User: The target is an MBL fold metallo-hydrolase from a Candidatus Fermentithermobacillaceae bacterium.

Target sequence: MEVHCLSVGPLGTNCYIVSSGKDSLVVDPGEDAGEILSVIREKGLSVNAIIVTHGHFDHYIAAGALQEALGAPVYTGADDLSALRDPGWMAEYMPPGYIAPKEIKGLSDGDTVSAGELTFRVISTPGHSPGSVCLYSPGVLLSGDLLFMGSIGRTDLPGGDSRAIRESLVKVGRLPDDTVVYPGHGPSTTIGEEKASNPYMD

Starting nanobody binder: QVKLEESGGGLVQAGGSLRLSCAASGRTSSVTEMGWFRQTPGKERELVAAILLVNGGTHYADSVKGRFTISRDNAKSTVYLQMNSLKPEDTAVYYCAAGRYGMVPSYWGPGTQVTVSS

A model of the two together, with the target as the first chain:
Amino acid sequence: MEVHCLSVGPLGTNCYIVSSGKDSLVVDPGEDAGEILSVIREKGLSVNAIIVTHGHFDHYIAAGALQEALGAPVYTGADDLSALRDPGWMAEYMPPGYIAPKEIKGLSDGDTVSAGELTFRVISTPGHSPGSVCLYSPGVLLSGDLLFMGSIGRTDLPGGDSRAIRESLVKVGRLPDDTVVYPGHGPSTTIGEEKASNPYMD
Amino acid sequence: QVKLEESGGGLVQAGGSLRLSCAASGRTSSVTEMGWFRQTPGKERELVAAILLVNGGTHYADSVKGRFTISRDNAKSTVYLQMNSLKPEDTAVYYCAAGRYGMVPSYWGPGTQVTVSS
Repeated sequence: MEVHCLSVGPLGTNCYIVSSGKDSLVVDPGEDAGEILSVIREKGLSVNAIIVTHGHFDHYIAAGALQEALGAPVYTGADDLSALRDPGWMAEYMPPGYIAPKEIKGLSDGDTVSAGELTFRVISTPGHSPGSVCLYSPGVLLSGDLLFMGSIGRTDLPGGDSRAIRESLVKVGRLPDDTVVYPGHGPSTTIGEEKASNPYMD
Repeated sequence: QVKLEESGGGLVQAGGSLRLSCAASGRTSSVTEMGWFRQTPGKERELVAAILLVNGGTHYADSVKGRFTISRDNAKSTVYLQMNSLKPEDTAVYYCAAGRYGMVPSYWGPGTQVTVSS
């Protein structure tokens, strides 16, 4: 398994291209579809799915353009489907030329997302948004905006829930301590490191 | 490390105005958003206003829209909160905060007291 990180857009969203051989997943294509496509082409990858960890604009602005270019299905947590379909309060942040994804499929807790030999279990982790999900494979957690190095997802935007995010953090805190966390923003970390030092995870 | 220093708090009569300033220093390259939170005793800290440093996009709590204005001076790494038409319910400790968009702010100032008398 290879995890390639692109920092995309003005907010510095981490877009992950996760691959095994030629099979891949694109996670949180927040912006810069041309750069994402360039990396896919340079690596000779087949993109089996586009995954949006939660329905905030900075994680999905490029999803529609990638869907058109690649023909790949777009998924997000079921409770965030409406956010991708109708940006609502996020509409002012959409750049010129924004292409909305045309078909979006919902993910539920315990679902599996696969690309060749790649297998991720979907963990529902509401709080930052209602439909926030993490993708787990042994040793790897793509955490979206649940857990960051030294911080956690904010809950003060529409759909946020401070009680729910605490329950979600307990859930991922049970993962093995050596699990590498690939967050939606900033550097990677581990479950063990954040349990020891993250003030929001106590 | 990013250090935040607030100024401009104090006592003011209802209907009056104050301007808060927050200067950021240190390794600010990872900071994409700055803002102001406030807290009254017995309540959770709440967002007041925030500004995206890359494009100046702003967001306000409903309770302060039309009365408060957040602005920035990127050359001085400083963010301002202009507070007009102040009400007694605006009385709180005001905290400057900074971090990456999407997360609970990683950096906080020590806070400055704003007291609005009737």

All structures and binding outcomes here are computed predictions, so experiments might show something different.

Does Gly102→Ser, in the binder's CDR3, weaken or strengthen its grip?

Model: It greatly weakens the predicted grip. Gly102 forms a backbone-to-backbone hydrogen bond with target Arg154, whereas the serine candidate has no reliable placement on the target. The site may need glycine's small size or its unusual backbone freedom. The starting design remains the reference, the best so far, on which the next candidate builds.

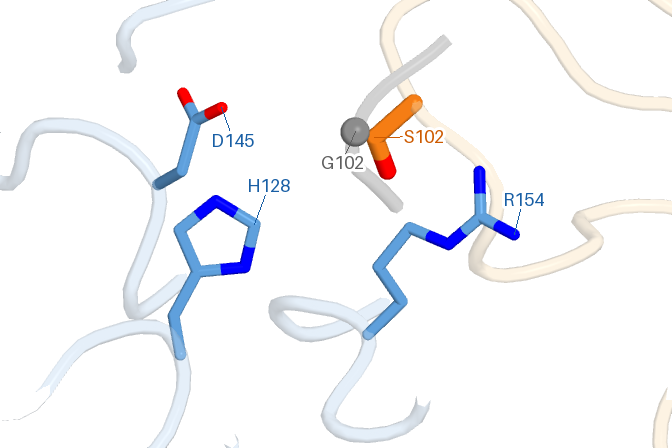
Gly102→Ser laid onto the earlier pose, with the old residue gray, the new one orange, and target His128, Asp145 and Arg154 blue. In every panel, a dashed line is a polar contact in that particular model; a bond that most other predictions lack is treated as absent in the text.

User: Tell me what Tyr101→Phe, in CDR3, does to affinity.

Model: It raises predicted affinity. Tyr101 rests against target Leu11, Phe57 and Asp58. Phenylalanine keeps those partners, reaches target Leu157 and adds a backbone hydrogen bond to target His185, although binder Met103 loses touch with target Ser151. Removing the hydroxyl probably suits this largely hydrophobic patch. This candidate becomes the reference.

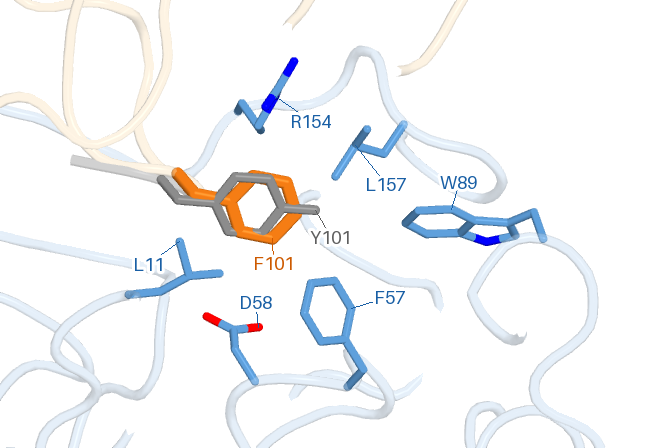
Tyr101→Phe among target Leu11, Phe57, Asp58, Trp89 and Leu157.

User: True or false: Phe101→Leu strengthens binding.

Model: False; predicted binding gets much weaker. Leucine retains target Leu11, Phe57 and the bond to His185, but loses Asp58 and Leu157. Hydrophobicity alone seems insufficient, as a shorter, branched side chain cannot cover the same surface as a ring. Phe101 stays.

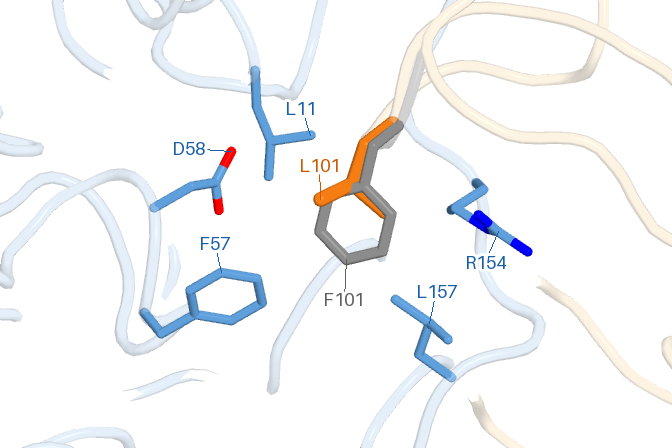
Phe101→Leu beside target Leu11, Phe57, Asp58 and Leu157.

User: What happens to binding if we go with Thr32→Ile in CDR1?

Model: It is predicted to weaken. Thr32 only grazes target Pro10 and Leu11. Isoleucine settles against Leu11, but the binder shifts, separating its Phe101 from target Leu157 and its Met103 from target His185. The local gain appears to come at the expense of CDR3's fit, and the reference keeps Thr32.

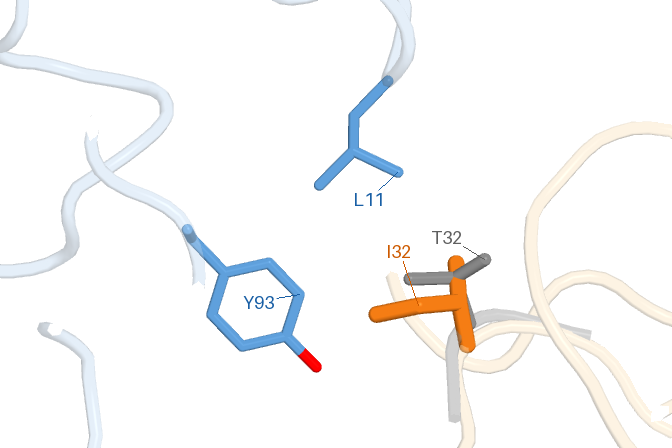
Thr32→Ile near target Leu11 and Tyr93, with the old binder laid onto the new pose.

User: If we make Met103→Leu in CDR3, do we lose affinity?

Model: Yes, predicted affinity falls sharply. Met103 lies against target Phe148 and His185, while leucine yields no dependable bound structure. Methionine's flexible, unbranched chain may fit where a branched one cannot, though there are no new contacts to confirm that. Met103 is retained.

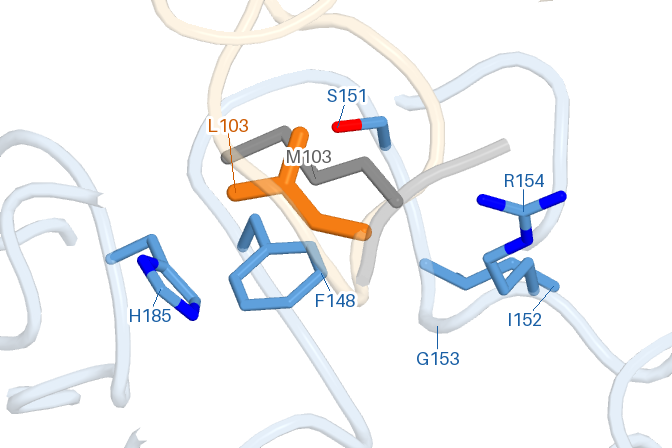
Met103→Leu with target Phe148, Ser151 and His185.

User: Label Thr32→Arg as gain, loss or neutral for binding.

Model: A large predicted loss. Threonine's light contact with target Pro10 and Leu11 gives way to an uncertain binding arrangement. A long, charged side chain plausibly suits these nonpolar neighbours poorly, and since isoleucine also does worse, room may be limited. The reference is unchanged.

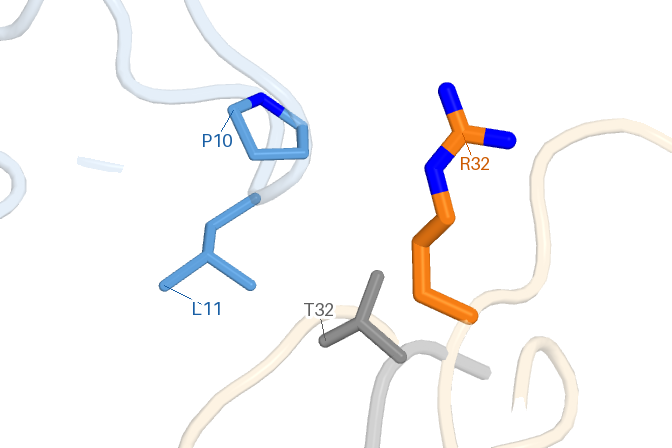
Thr32→Arg beside target Pro10 and Leu11.

User: Does Gly102→Pro weaken or strengthen the grip?

Model: It weakens the modelled grip severely, leaving no trustworthy pose. Proline restricts the backbone and lacks an amide hydrogen, either of which could disrupt the bond glycine makes with target Arg154. Serine's similar result suggests that even a small side chain is unwelcome. Gly102 stays.

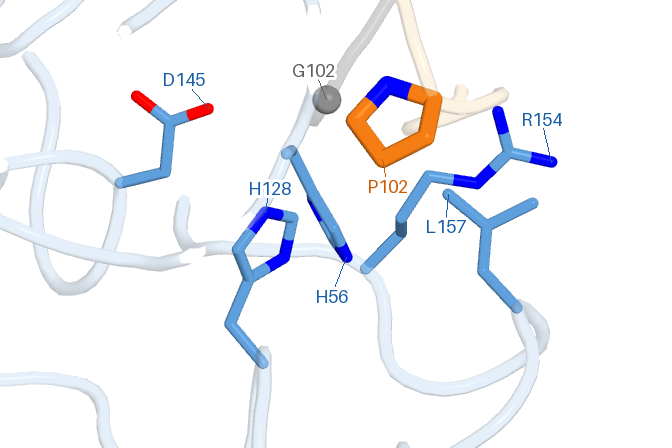
Gly102→Pro laid onto the earlier pose, near target His56, His128, Asp145 and Arg154.

User: Tell me what Gly57→Ser in CDR2, together with Val104→Trp in CDR3, does to affinity.

Model: The pair lowers predicted affinity greatly. Binder position 57 just brushes target Tyr93 before and after. Trp104 preserves valine's backbone hydrogen bonds to target Ser151 and Ile152 and its packing against Ile152 and Tyr200, and also reaches Arg154. Binder Pro105 even gains a backbone hydrogen bond to target Tyr200. These contacts do not explain the loss, and neither substitution can be blamed alone. Both are dropped.

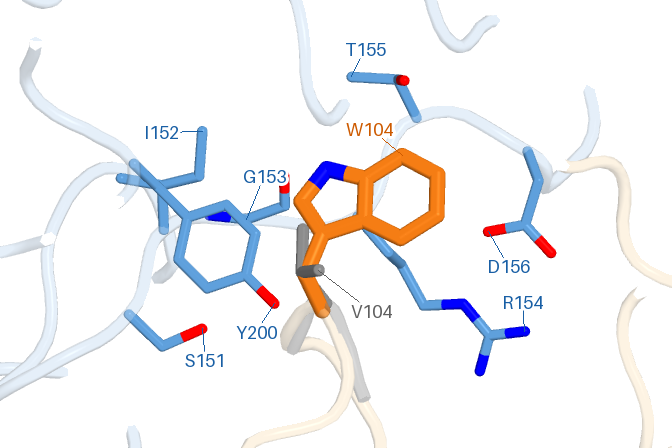
Val104→Trp with target Ser151, Ile152, Arg154 and Tyr200.

User: True or false: Gly99→Gln, in CDR3, strengthens binding.

Model: True, predicted binding improves. Gly99 has no consistent contact with the target, and glutamine only skims target Arg154. Nearby, binder Arg100 gains packing against target His185, while binder Phe101 loses its backbone bond to that residue. The benefit may be indirect, perhaps because replacing a flexible glycine steadies the loop. The reference now carries Gln99 and Phe101.

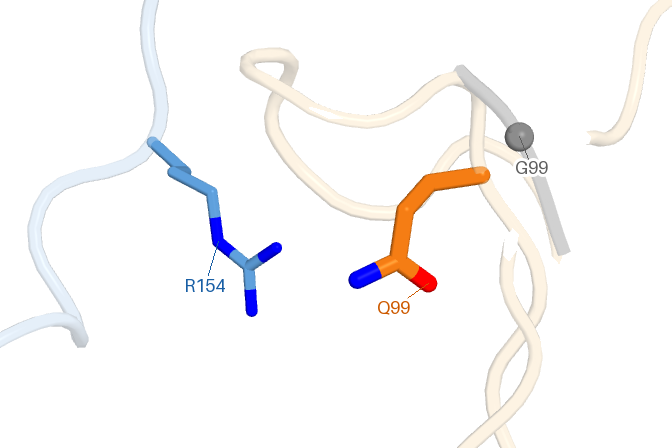
Gly99→Gln beside target Arg154.

User: What happens to binding with Val104→Pro?

Model: It gets weaker in the prediction. Proline touches target Arg154 but gives up valine's backbone hydrogen bond with Ile152 and its packing against Ile152 and Tyr200. Binder His59 also parts from target Leu157. Proline's nitrogen cannot donate a hydrogen bond, which probably undoes the backbone pairing. Val104 remains.

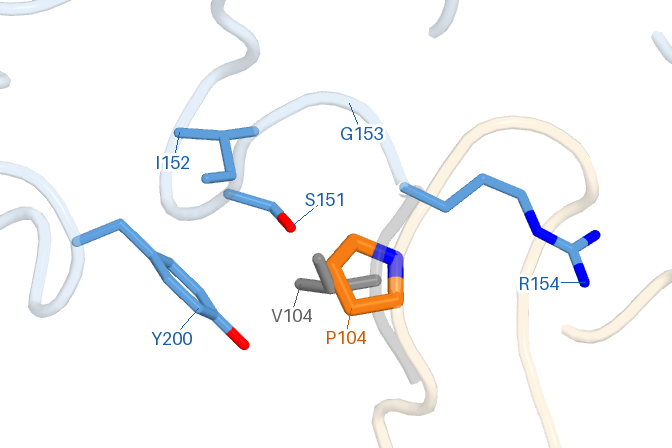
Val104→Pro near target Ile152, Arg154 and Tyr200.

User: If we make Phe101→Leu with Gln99 now present, do we lose affinity?

Model: Yes, computed affinity falls. Leucine keeps target Leu11 and Asp58 and picks up a backbone bond to His185, but loses Phe57 and Leu157. In both backgrounds it misses Leu157, supporting the idea that the ring's reach matters. The reference keeps Phe101.

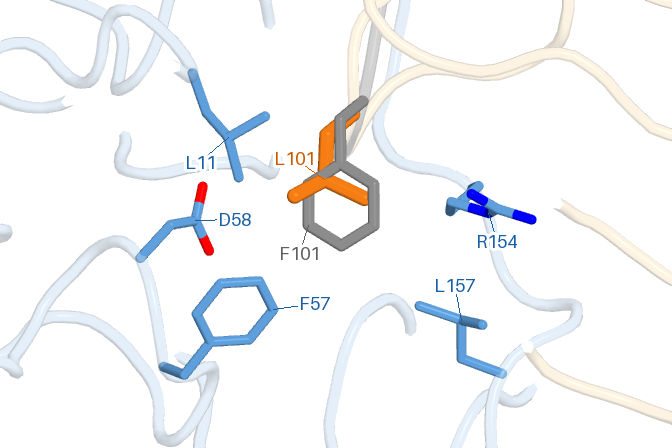
Phe101→Leu among target Leu11, Phe57, Asp58, Arg154 and Leu157.

User: Label Met103→Tyr plus Val104→Trp as gain, loss or neutral.

Model: A large loss, as modelled. Tyr103 keeps methionine's target partners, Phe148 and His185, adding contact with Ser151 and a hydrogen bond to the His185 backbone. Trp104 keeps target Tyr200 and the backbone pairing with Ile152, and gains a backbone bond to Ser151, but its packing moves from Ile152 to Arg154.

The contacts give no clear reason for so large a drop. Both candidates containing Trp104 fare badly, hinting at excess bulk, but neither isolates it. The reference stands.

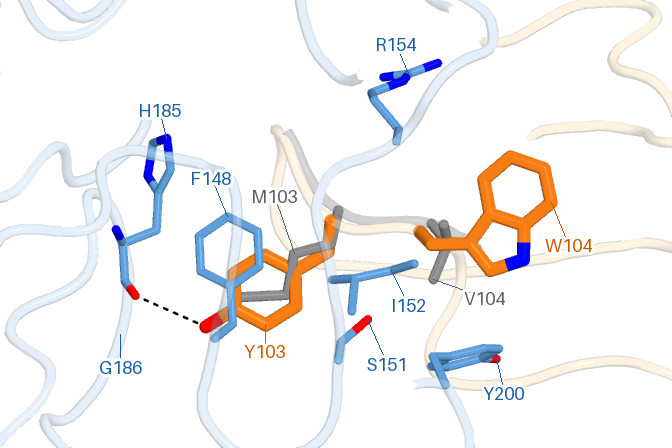
Met103→Tyr and Val104→Trp with target Phe148, Ile152, His185 and Tyr200.

User: Does Glu33→Asn in CDR1, combined with Gly102→Leu, weaken or strengthen the grip?

Model: It weakens the expected grip drastically. In the reference, target Arg154 forms a salt bridge with binder Glu33 and a backbone bond with binder Gly102. This candidate cannot be placed with confidence. Asparagine removes the negative charge, and leucine adds bulk where serine and proline already do poorly. Either could contribute, and neither is carried forward.

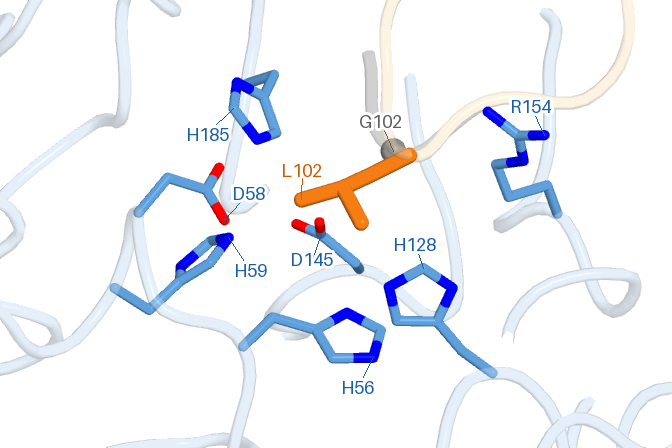
Gly102→Leu near target His56, Asp58, His128, Asp145 and Arg154.

User: Tell me what Met103→Arg does to affinity.

Model: It lowers predicted affinity. Arginine still leans on target Phe148 but loses methionine's contact with His185. Its flexible stem may partly imitate methionine, while its bulky, charged tip fits less well. Taken with the leucine result, this suggests that both shape and nonpolar character matter. Met103 stays.

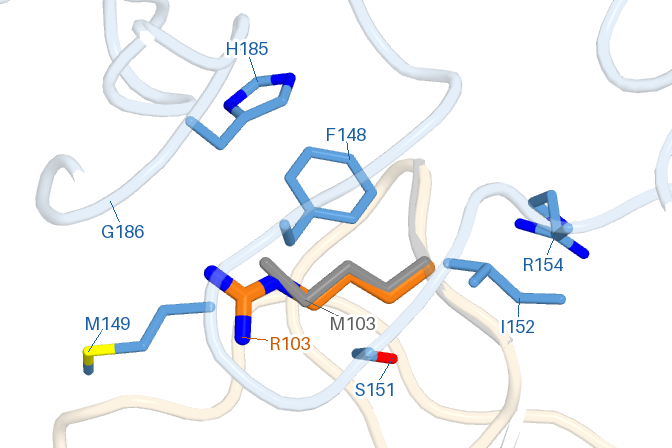
Met103→Arg beside target Phe148, Ser151 and His185.

User: True or false: Gly57→Pro with His59→Leu, both in the binder's CDR2, strengthens binding.

Model: True, binding is predicted to improve. Pro57 nestles against target Tyr93, which glycine hardly reaches, and Leu59 meets target Trp89, whereas histidine contacts Leu157. Nonpolar side chains plausibly suit these aromatic surfaces, and proline may also stiffen the loop. The credit belongs to the pair, since neither appears alone, and both enter the reference.

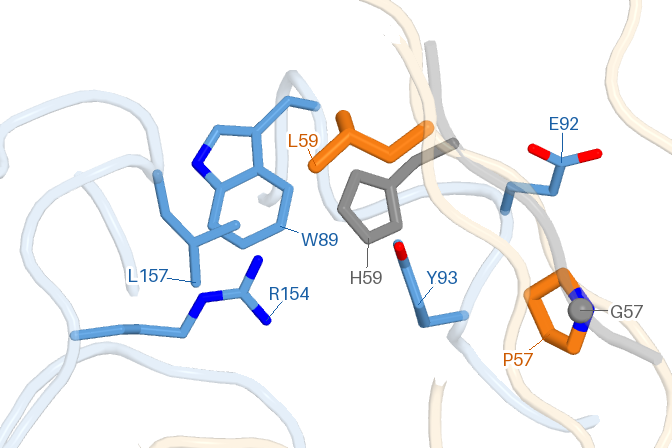
Gly57→Pro and His59→Leu with target Trp89, Glu92, Tyr93 and Leu157.

User: Which design is best overall?

Model: The one combining Gly57→Pro, His59→Leu, Gly99→Gln and Tyr101→Phe. It is predicted to bind far better than the start, with a confidently modelled interface.

Final sequence: QVKLEESGGGLVQAGGSLRLSCAASGRTSSVTEMGWFRQTPGKERELVAAILLVNGPTLYADSVKGRFTISRDNAKSTVYLQMNSLKPEDTAVYYCAAQRFGMVPSYWGPGTQVTVSS

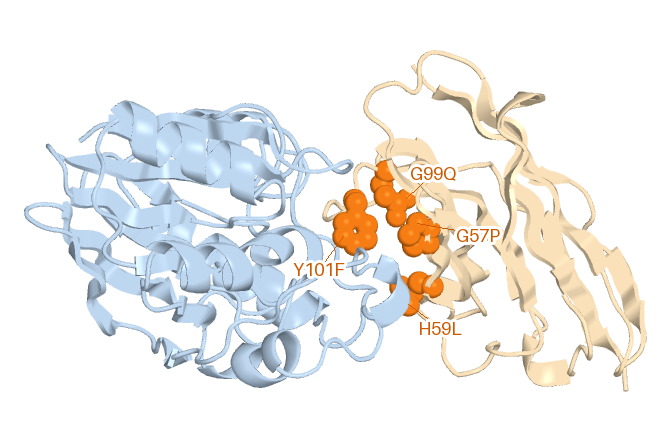
The final complex, with the target pale blue, the binder pale orange and side chains that differ from the start as orange spheres.

User: What does this target want from a binder?

Model: The predictions favor a closely fitted CDR3. That means a phenyl ring at 101 against target Leu11, Phe57 and Asp58, glycine at 102 pairing with target Arg154, flexible, nonpolar methionine at 103 on target Phe148, and valine at 104, bonding to the backbone of target Ile152 and touching Tyr200. Glutamine is preferred to glycine at 99, next to binder Arg100, which engages target Gly12 and His185.

Around that core, the favored design keeps acidic Glu33 opposite target Arg154 and framework Phe37 and Leu47 against target Asp156. Its CDR2 offers nonpolar Leu52, Val54, Pro57 and Leu59 to the target surface formed by Pro10, Leu11, Trp89 and Tyr93, while binder Thr58 hydrogen-bonds to target Glu92.

In the binder, the predictions argue against larger residues at 32, leucine at 101, replacing Gly102, leucine or arginine at 103, and proline at 104. Tryptophan at 104 is suspect, though seen only alongside other substitutions. Added contacts alone do not ensure better predicted binding.